Designing a minibinder against a nuclear transport factor 2 family protein

A tryptophan, with its broad ring and its hydrogen-bond donor, is the most distinctive residue of the site considered here. It lies on a strand of our target, a nuclear transport factor 2 family protein from Longimicrobium sp., among other strands and their connecting loops. Every structure and outcome below is computed, and none has been confirmed by experiment.

Target sequence: MTRILLILLALAVTAPADARAQAAAEDSVRAVVVQMFDAMRTRDSASLRSLFTADARLQTAVVRRDGTPSLTTEPVDSFVHAVGAPSEVVWDERVDAWHVRIDGPLAVATVDYSFYAGPQFSHCGIDAFQLFRGTDGWKIFQLTDTRRRTGCPVQPGSSPP

Starting binder, 78 residues: DEELTMYPYMFPIGNDDDDYYYGVFLEFKLPDGTVLLASYEVEDEEDVPEASTMTYEEMEELLEELEEEYDAVFYLVR

A model of the two together, with the target as the first chain:
Amino acid sequence: MTRILLILLALAVTAPADARAQAAAEDSVRAVVVQMFDAMRTRDSASLRSLFTADARLQTAVVRRDGTPSLTTEPVDSFVHAVGAPSEVVWDERVDAWHVRIDGPLAVATVDYSFYAGPQFSHCGIDAFQLFRGTDGWKIFQLTDTRRRTGCPVQPGSSPP
Amino acid sequence: DEELTMYPYMFPIGNDDDDYYYGVFLEFKLPDGTVLLASYEVEDEEDVPEASTMTYEEMEELLEELEEEYDAVFYLVR
């Protein structure tokens, strides 16, 4: 009687282990990205730096006014120092859309974002992340962004430019 | 003689290494704790003011210049 009930209860919670593991992994990847945006909002440079691998690469991909594509590289420590600089202005990166793919120790995440400096809209674009799952969890080893002021979504509560 | 601080923040829209434009925020911290933000755009990095201290009169002159030359918008952060 009691053994049969325990078996039935165990079967009732048998959602496929692969599906639960995948969902948990995706949640963990999104959490790293959210932690990056939270560290930017709070100017927590130590927390921000901890989310990146030691040799992480930051790049910006843009189209210049003459139509020429360009790709630049910034040191992670430059970004970290900028975030930690004294300021009363909140750097508020807001997510408009997510896409996450995971294959073993690799995650690829994209974020459509809108960036605000305090009350002022600055720009929008896409953040493209690559993360590696090491013994210490997911860390960002590549982040490439785009930045534009055209074709941006309308944000609830945003100030007009 | 009370002075306030001004800090520039610059976000290249386009490529940092190329002749593109920059979104600029100037953060003014007044002695009474008031924080004012000036928001505008420049084509040249050289036109972004350096961090400095200034008098209230100097800030007002700068804000007038930013409004006239760059159509800057001003926000009270707090």
């Amino acid at each position: 009687m009691t053994r049969i009930l325990l078996i039935l209860l165990a079967l009732a919670v048998t959602a496929p282990a692969d599906a639960r593991a995948q969902a948990a992994a995706e949640d963990s990847v999104r959490a790293v990205v959210v932690q990056m945006f939270d560290a930017m909002r709070t100017r927590d440079s130590a927390s921000l730096r901890s989310l990146f691998t030691a040799d992480a690469r930051l790049q910006t991909a843009v189209v210049r006014r003459d139509g020429t594509p360009s790709l630049t590289t910034e040191p992670v420590d430059s970004f970290v120092h900028a975030v930690g600089a004294p300021s009363e202005v909140v750097w508020d990166e807001r997510v408009d859309a997510w896409h996450v793919r995971i294959d073993g120790p690799l995650a690829v995440a994209t974020v459509d974002y809108s960036f605000y400096a305090g009350p002022q809209f600055s720009h929008c674009g896409i953040d493209a992340f690559q993360l590696f799952r090491g013994t210490d969890g997911w860390k960002i080893f590549q982040l490439t962004d785009t930045r534009r002021r055209t074709g941006c979504p309308v944000q609830p509560g945003s100030s007009p430019p | 003689d009370e002075e306030l601080t001004m800090y520039p923040y610059m976000f290249p829209i386009g490529n940092d290494d190329d002749d593109y434009y920059y979104g600029v925020f100037l953060e003014f911290k007044l002695p009474d704790g008031t924080v004012l933000l000036a928001s505008y755009e420049v084509e040249d990095e050289e036109d972004v003011p350096e961090a400095s201290t200034m008098t209230y009169e100097e800030m007002e002159e700068l804000l007038e210049e930013l409004e006239e030359e760059y159509d800057a918008v001003f926000y009270l952060v707090r």

In the starting model, the binder's first strand lays Tyr9 against target Trp91, and Phe11 against target Phe115 and His123. Its second strand brings Phe25 to target Ala117, Gln120 and Ser122, and Glu27 to the target loop from Ser87 to Val89. Each design is compared with the parent, meaning the best design up to that point.

1. The predicted outcome of Phe11→Met for engagement of the target is a loss. In the parent, this first-strand ring rests against target Phe115 and His123; with methionine, the binder cannot be placed reliably. A flexible chain probably substitutes poorly for a flat face among aromatic neighbours. Phe11 stays.

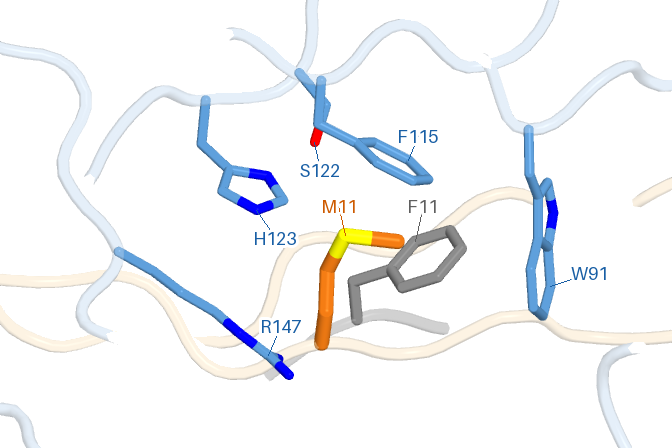
Phe11→Met near target Trp91, Phe115 and His123, with the old side chain gray, the new one orange and target residues blue. In every panel, a dashed line is a polar contact in that particular model; the text follows the consensus of the predictions, so the two can differ.

2. Here Asp18→Tyr + Arg78→Glu lowers predicted binding. Binder loop residue Asp18 has no consistent partner, whereas Arg78, on the fifth strand, forms a salt bridge with target Glu88. The variant has no dependable docking position. Placing an acid opposite an acid is a plausible cause, but the mutations are not separated, and neither is kept.

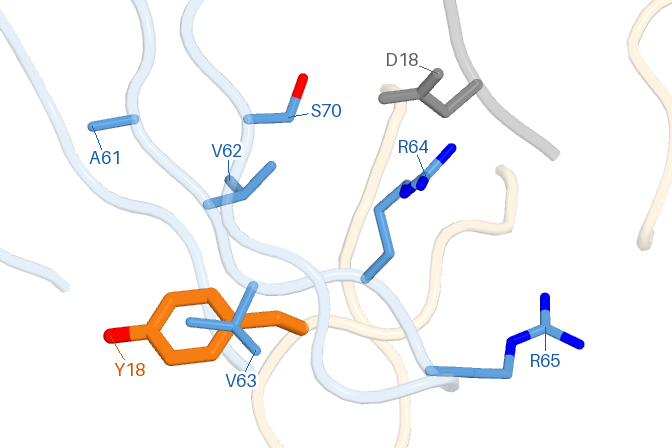
Asp18→Tyr near target Val62, Val63 and Arg65, with the variant laid onto the parent's pose.

3. Were the binder to take on Tyr9→His, the predicted result would be an improvement in binding. Tyrosine only leans on target Trp91, while histidine keeps that contact and adds a hydrogen bond. The smaller ring seems to put a polar atom where it can be used. Elsewhere, binder Asn15 and Asp18 gain contacts along target Arg148 to Thr150, though binder Glu27 loses its bond to the target's Val89 backbone. This design becomes the parent.

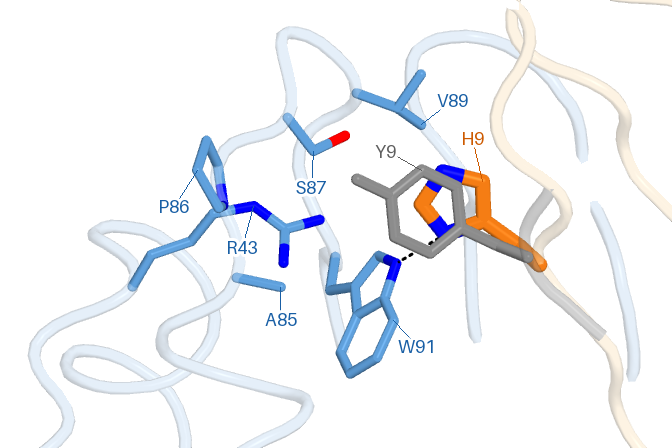
Tyr9→His with target Ser87, Val89 and Trp91.

4. For Tyr20→Met + Tyr75→Thr, the computed outcome is a large improvement. In the binder loop, Tyr20 spans target Val62 to Arg65, while methionine touches just Val62 and Arg64. On the fifth strand, threonine preserves the tyrosine's hydrogen bond to target Gln120 and also meets Pro119. Binder His9 gains a hydrogen bond to target Ser87, while binder Asp18 lets go of target Arg149 and Thr150. Smaller side chains may let the binder seat better, but neither mutation can take the credit alone. Both are carried forward.

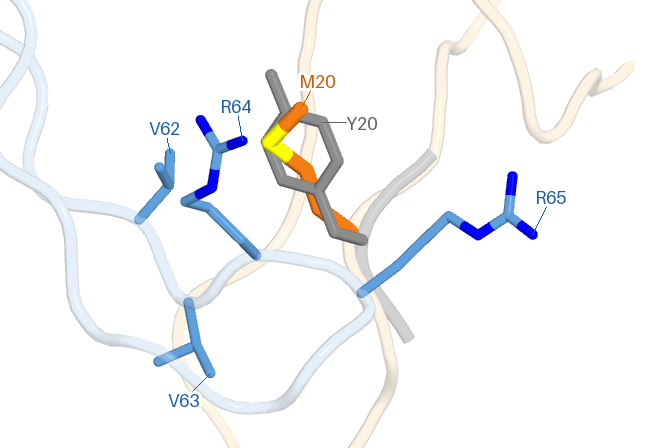
Tyr20→Met beside target Val62, Val63, Arg64 and Arg65.

5. Here Arg78→Leu sharply lowers predicted binding. The binder's terminal arginine pairs with target Glu88, and leucine finds no lasting partner. Binder Lys29 also loses its hydrogen bond to the nearby target Pro86 backbone. Together with design 2, this suggests that a positive charge helps secure this edge of the interface. The parent is unchanged.

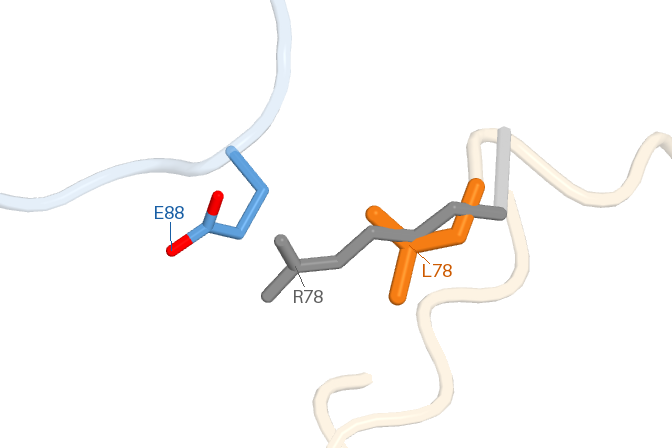
Arg78→Leu opposite target Glu88.

6. Were the binder to take on Glu27→Ala, the expected result would be a large loss of binding. From the second strand, the glutamate hydrogen-bonds to target Ser87 and the Glu88 backbone, and lies against Val89. A methyl group can make no such bonds, which may be why the modelled placement becomes uncertain. Glu27 is retained.

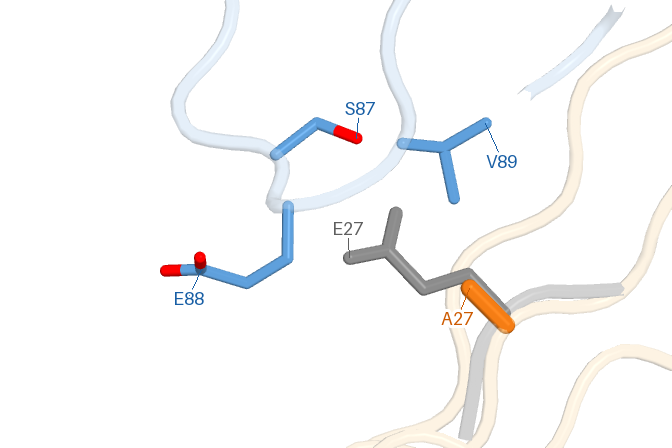
Glu27→Ala by target Ser87, Glu88 and Val89, with the variant laid onto the parent's pose.

7. The predicted outcome of Glu27→His is a large loss. Histidine can hydrogen-bond, yet no credible complex emerges to replace the glutamate's hold on target Ser87 to Val89. Polarity alone therefore seems insufficient: this loop probably suits the reach and shape of a carboxylate, which readily accepts bonds from hydroxyls and backbone amides. The parent stands.

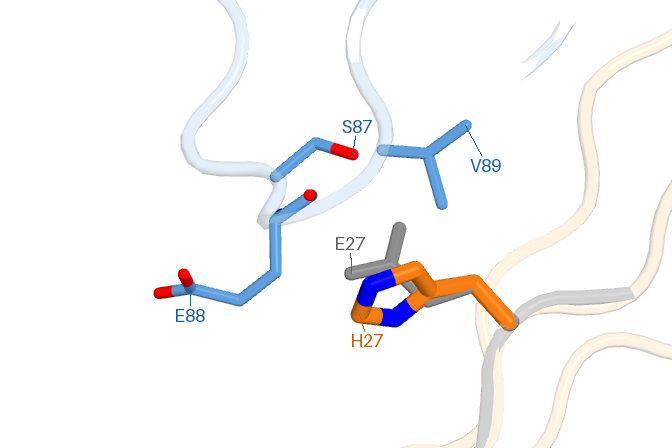
Glu27→His by target Ser87, Glu88 and Val89, superposed on the parent's pose.

8. Here His9→Leu greatly weakens computed binding. Leucine still touches target Trp91, but gives up the hydrogen bonds to Ser87 and Trp91 and the contact with Val89. Since both tyrosine and leucine fare worse than histidine, we infer that covering the tryptophan is not enough without well-placed polar atoms. His9 stays.

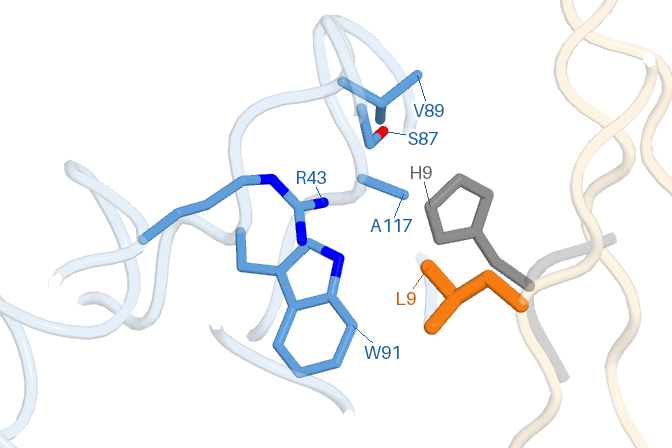
His9→Leu among target Ser87, Val89 and Trp91.

9. With Phe11→Glu + Thr75→Phe, the predicted result is a large loss of binding. One mutation puts a charge against target Trp91, Phe115 and His123; the other replaces the hydroxyl bonded to target Gln120 with a bulky nonpolar ring. The binder's position is left unresolved. Either mutation could be responsible, and both are dropped.

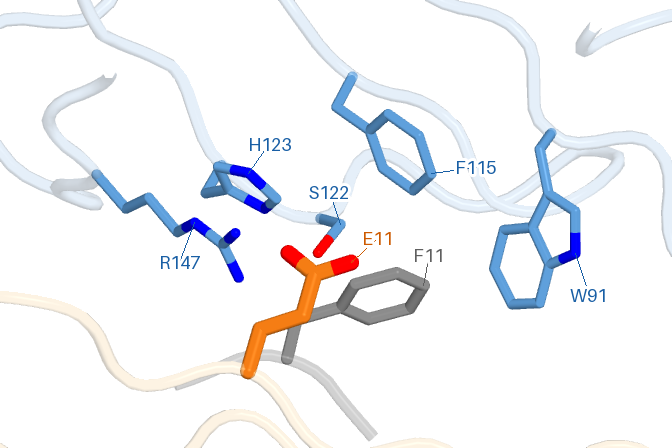
Phe11→Glu facing target Trp91, Phe115 and His123.

10. For Phe25→Gln, the modelled outcome is a large loss. The parent's second-strand ring lies across target Ala117, Gln120 and Ser122, and without it no trustworthy arrangement is found. Although that surface is partly polar, it appears to suit a broad ring better than a flexible amide. Phe25 remains.

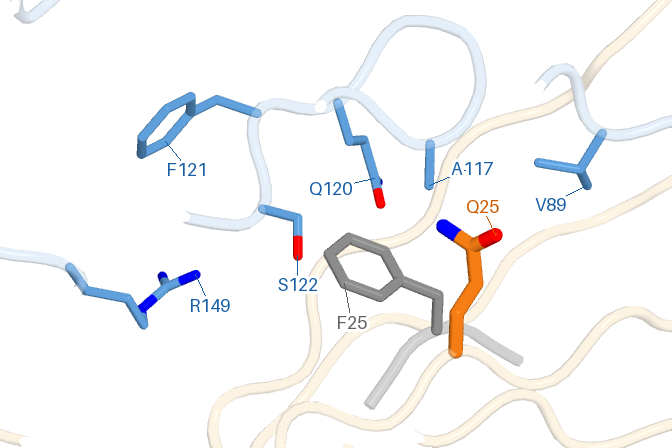
Phe25→Gln near target Ala117, Gln120 and Ser122.

11. Here Met20→Leu markedly lowers predicted binding. Leucine keeps the binder loop's contact with target Val62 but misses Arg64. Farther away, binder Asn15 leaves target Arg148 and binder Lys29 leaves target Pro86. An unbranched chain may fit the loop better, though these modest changes do not fully explain so large an effect. Met20 is kept.

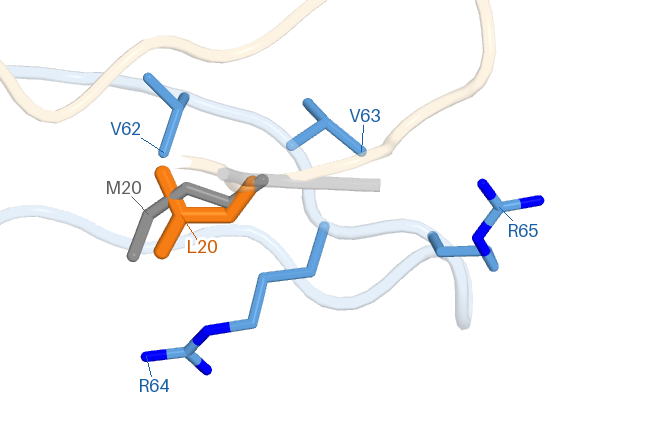
Met20→Leu beside target Val62 and Arg64.

12. Were the binder to take on Gly23→Ile, the predicted result would be an improvement in binding. Glycine on the second strand only grazes target Arg149, whereas isoleucine settles against it. A β-branched residue suits a strand, and its hydrocarbon can cover the nonpolar stem of an arginine. Binder Pro12 also gains contact with target Arg147, and binder Asn15 hydrogen-bonds to the target backbone at Ala61 and Arg147, although binder Met20 leaves target Val62. This is the new parent.

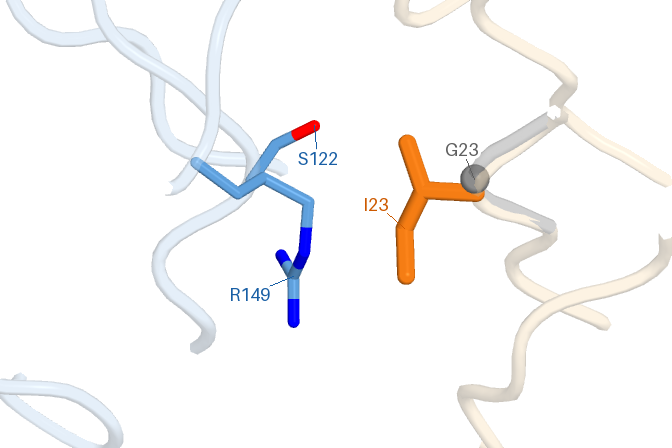
Gly23→Ile with target Ser122 and Arg149.

13. The computed outcome of Tyr7→Phe + Asp16→Glu is a loss. Either ring at binder position 7 just brushes target Ala85. In the binder loop, however, Asp16 lies along target Arg148 to Thr150, hydrogen-bonding to the backbone and to Thr150, while glutamate only skims Val63. Binder Gly14 and Asn15 lose backbone bonds too. The longer acid is the likelier cause, though it is not tested alone. Neither mutation is kept.

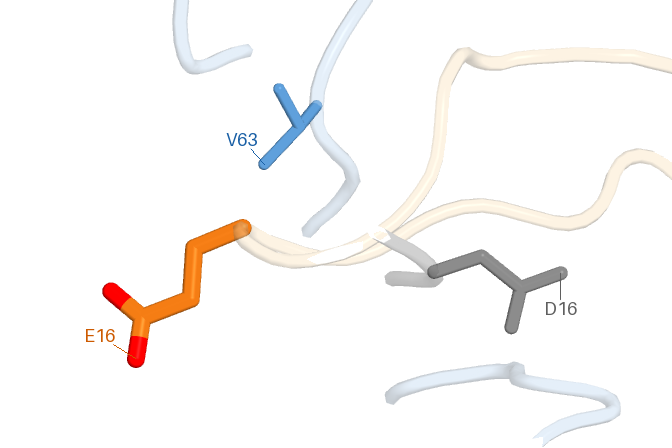
Asp16→Glu near target Val63, with the parent laid onto the new pose.

14. Here Phe25→Leu strongly reduces predicted binding. Leucine touches target Val89 instead of Ala117, Gln120 and Ser122. Binder Phe11 gains target Ala117 but loses Trp91, suggesting a shifted interface. As glutamine also fares poorly, the size and flatness of phenylalanine seem to matter beyond its hydrophobicity. The parent stays.

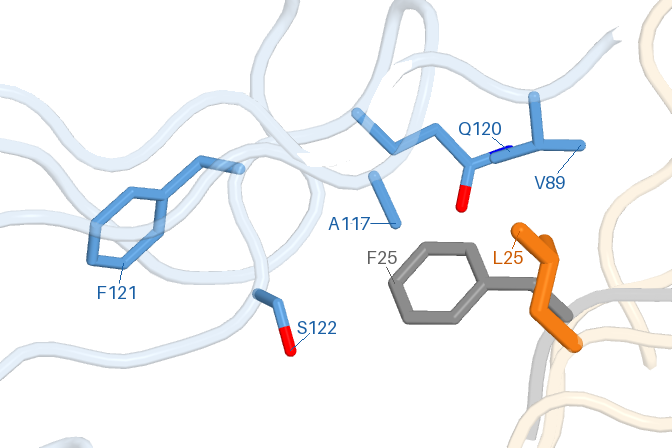
Phe25→Leu among target Val89, Ala117, Gln120 and Ser122.

15. Were the binder to take on Gly14→Ala, a large loss of binding would be expected. This loop glycine makes backbone-to-backbone hydrogen bonds with target Val63 and Arg147. Alanine touches Val62 and holds Arg147 but loses the Val63 bond, and binder Asn15 parts from target Ala61 and Thr146. Even a methyl group appears to crowd this close approach. Gly14 is retained.

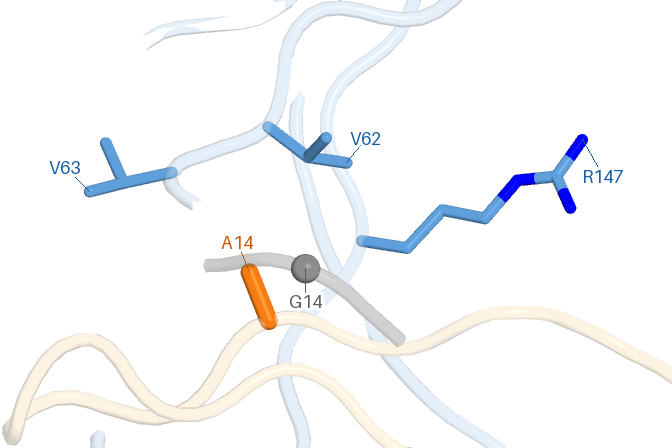
Gly14→Ala with target Val62, Val63 and Arg147.

16. The predicted outcome of Asp16→Tyr + Leu76→Val is a large loss. Tyrosine touches target Thr150 without the aspartate's hydrogen bonds, and binder Gly14 and Asn15 again lose backbone bonds. On the fifth strand, valine gives up leucine's faint contact with target Pro119. The resemblance to design 13 points toward position 16, without isolating it. Both mutations are discarded.

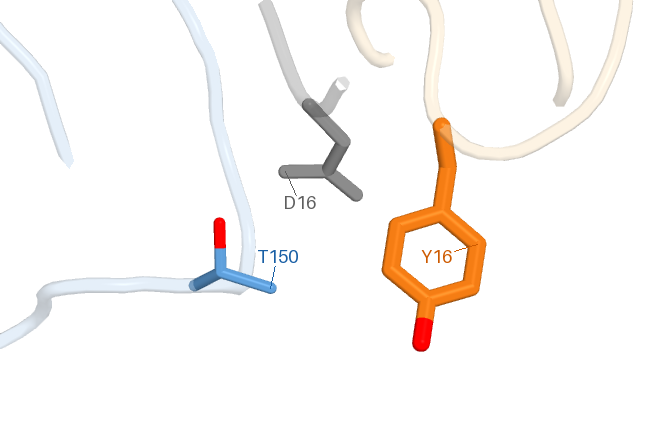
Asp16→Tyr beside target Thr150, with the parent laid onto the new pose.

17. Here Asp19→Glu + Leu76→Val lowers computed binding. In the binder loop, glutamate still touches target Arg65 but lacks the aspartate's salt bridge, and binder Asn15 loses bonds to target Ala61 and Arg147. Val76 again has no regular partner. Conserving charge evidently need not conserve geometry, although the valine may share in the loss. The parent is unchanged.

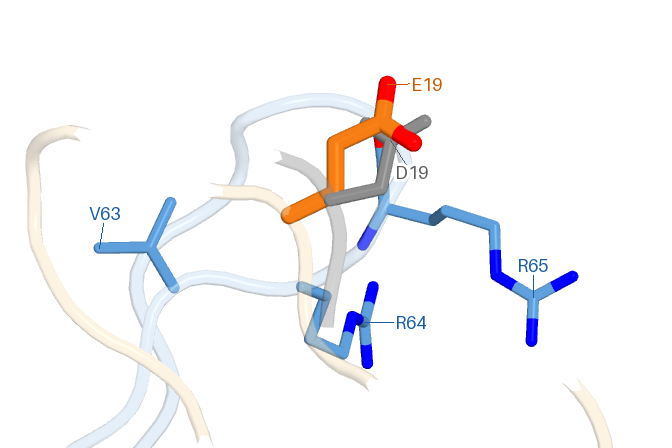
Asp19→Glu near target Val63, Arg64 and Arg65.

18. With Phe25→Lys + Glu27→Gln, the predicted result is a large loss of binding. The second strand gives up both the ring covering target Ala117, Gln120 and Ser122 and the carboxylate facing target Ser87, and the complex cannot be modelled with confidence. This agrees with the single mutations at both positions, but says little about glutamine alone at position 27. Neither is adopted.

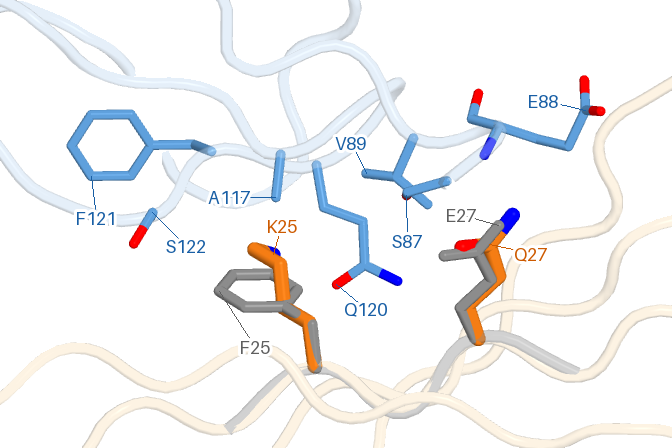
Phe25→Lys + Glu27→Gln near target Ser87 to Val89, Ala117, Gln120 and Ser122, with the variant laid onto the parent's pose.

The best overall is design 12, carrying Tyr9→His + Tyr20→Met + Gly23→Ile + Tyr75→Thr. Its interface is modelled confidently, and its predicted binding is far better than that of the starting binder.

Final sequence: DEELTMYPHMFPIGNDDDDMYYIVFLEFKLPDGTVLLASYEVEDEEDVPEASTMTYEEMEELLEELEEEYDAVFTLVR

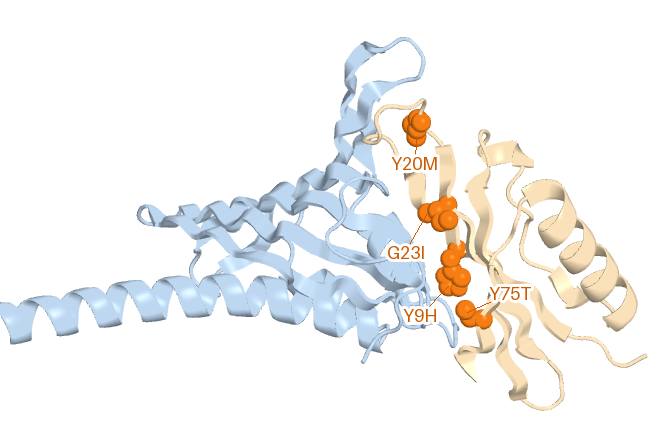
The whole final complex, with the target pale blue, the binder pale orange and side chains that differ from the start as orange spheres.

What, then, does this target want? On the binder's first two strands, the predictions favor histidine at 9 to hydrogen-bond with target Ser87 and Trp91, phenylalanine at 11 against the target's aromatic cluster, and phenylalanine at 25 across target Ala117, Gln120 and Ser122. They also favor isoleucine at 23 against target Arg149 and glutamate at 27 for the target's Ser87 loop.

In the binder loop, they favor glycine at 14, which lets backbone meet backbone. With less certainty, because the evidence comes from paired mutations, they favor short aspartates at 16 and 19 for target Thr150 and Arg65, and threonine at 75 beside target Gln120. Methionine at 20 and arginine at 78 are each preferred to leucine, although neither keeps a consistent contact in the final model.

The changes that the predictions disfavor are replacing either phenylalanine with a non-aromatic chain, removing the hydrogen-bonding groups at 9 or 27, adding bulk at 14, lengthening the loop's aspartates, and removing the positive charge near target Glu88.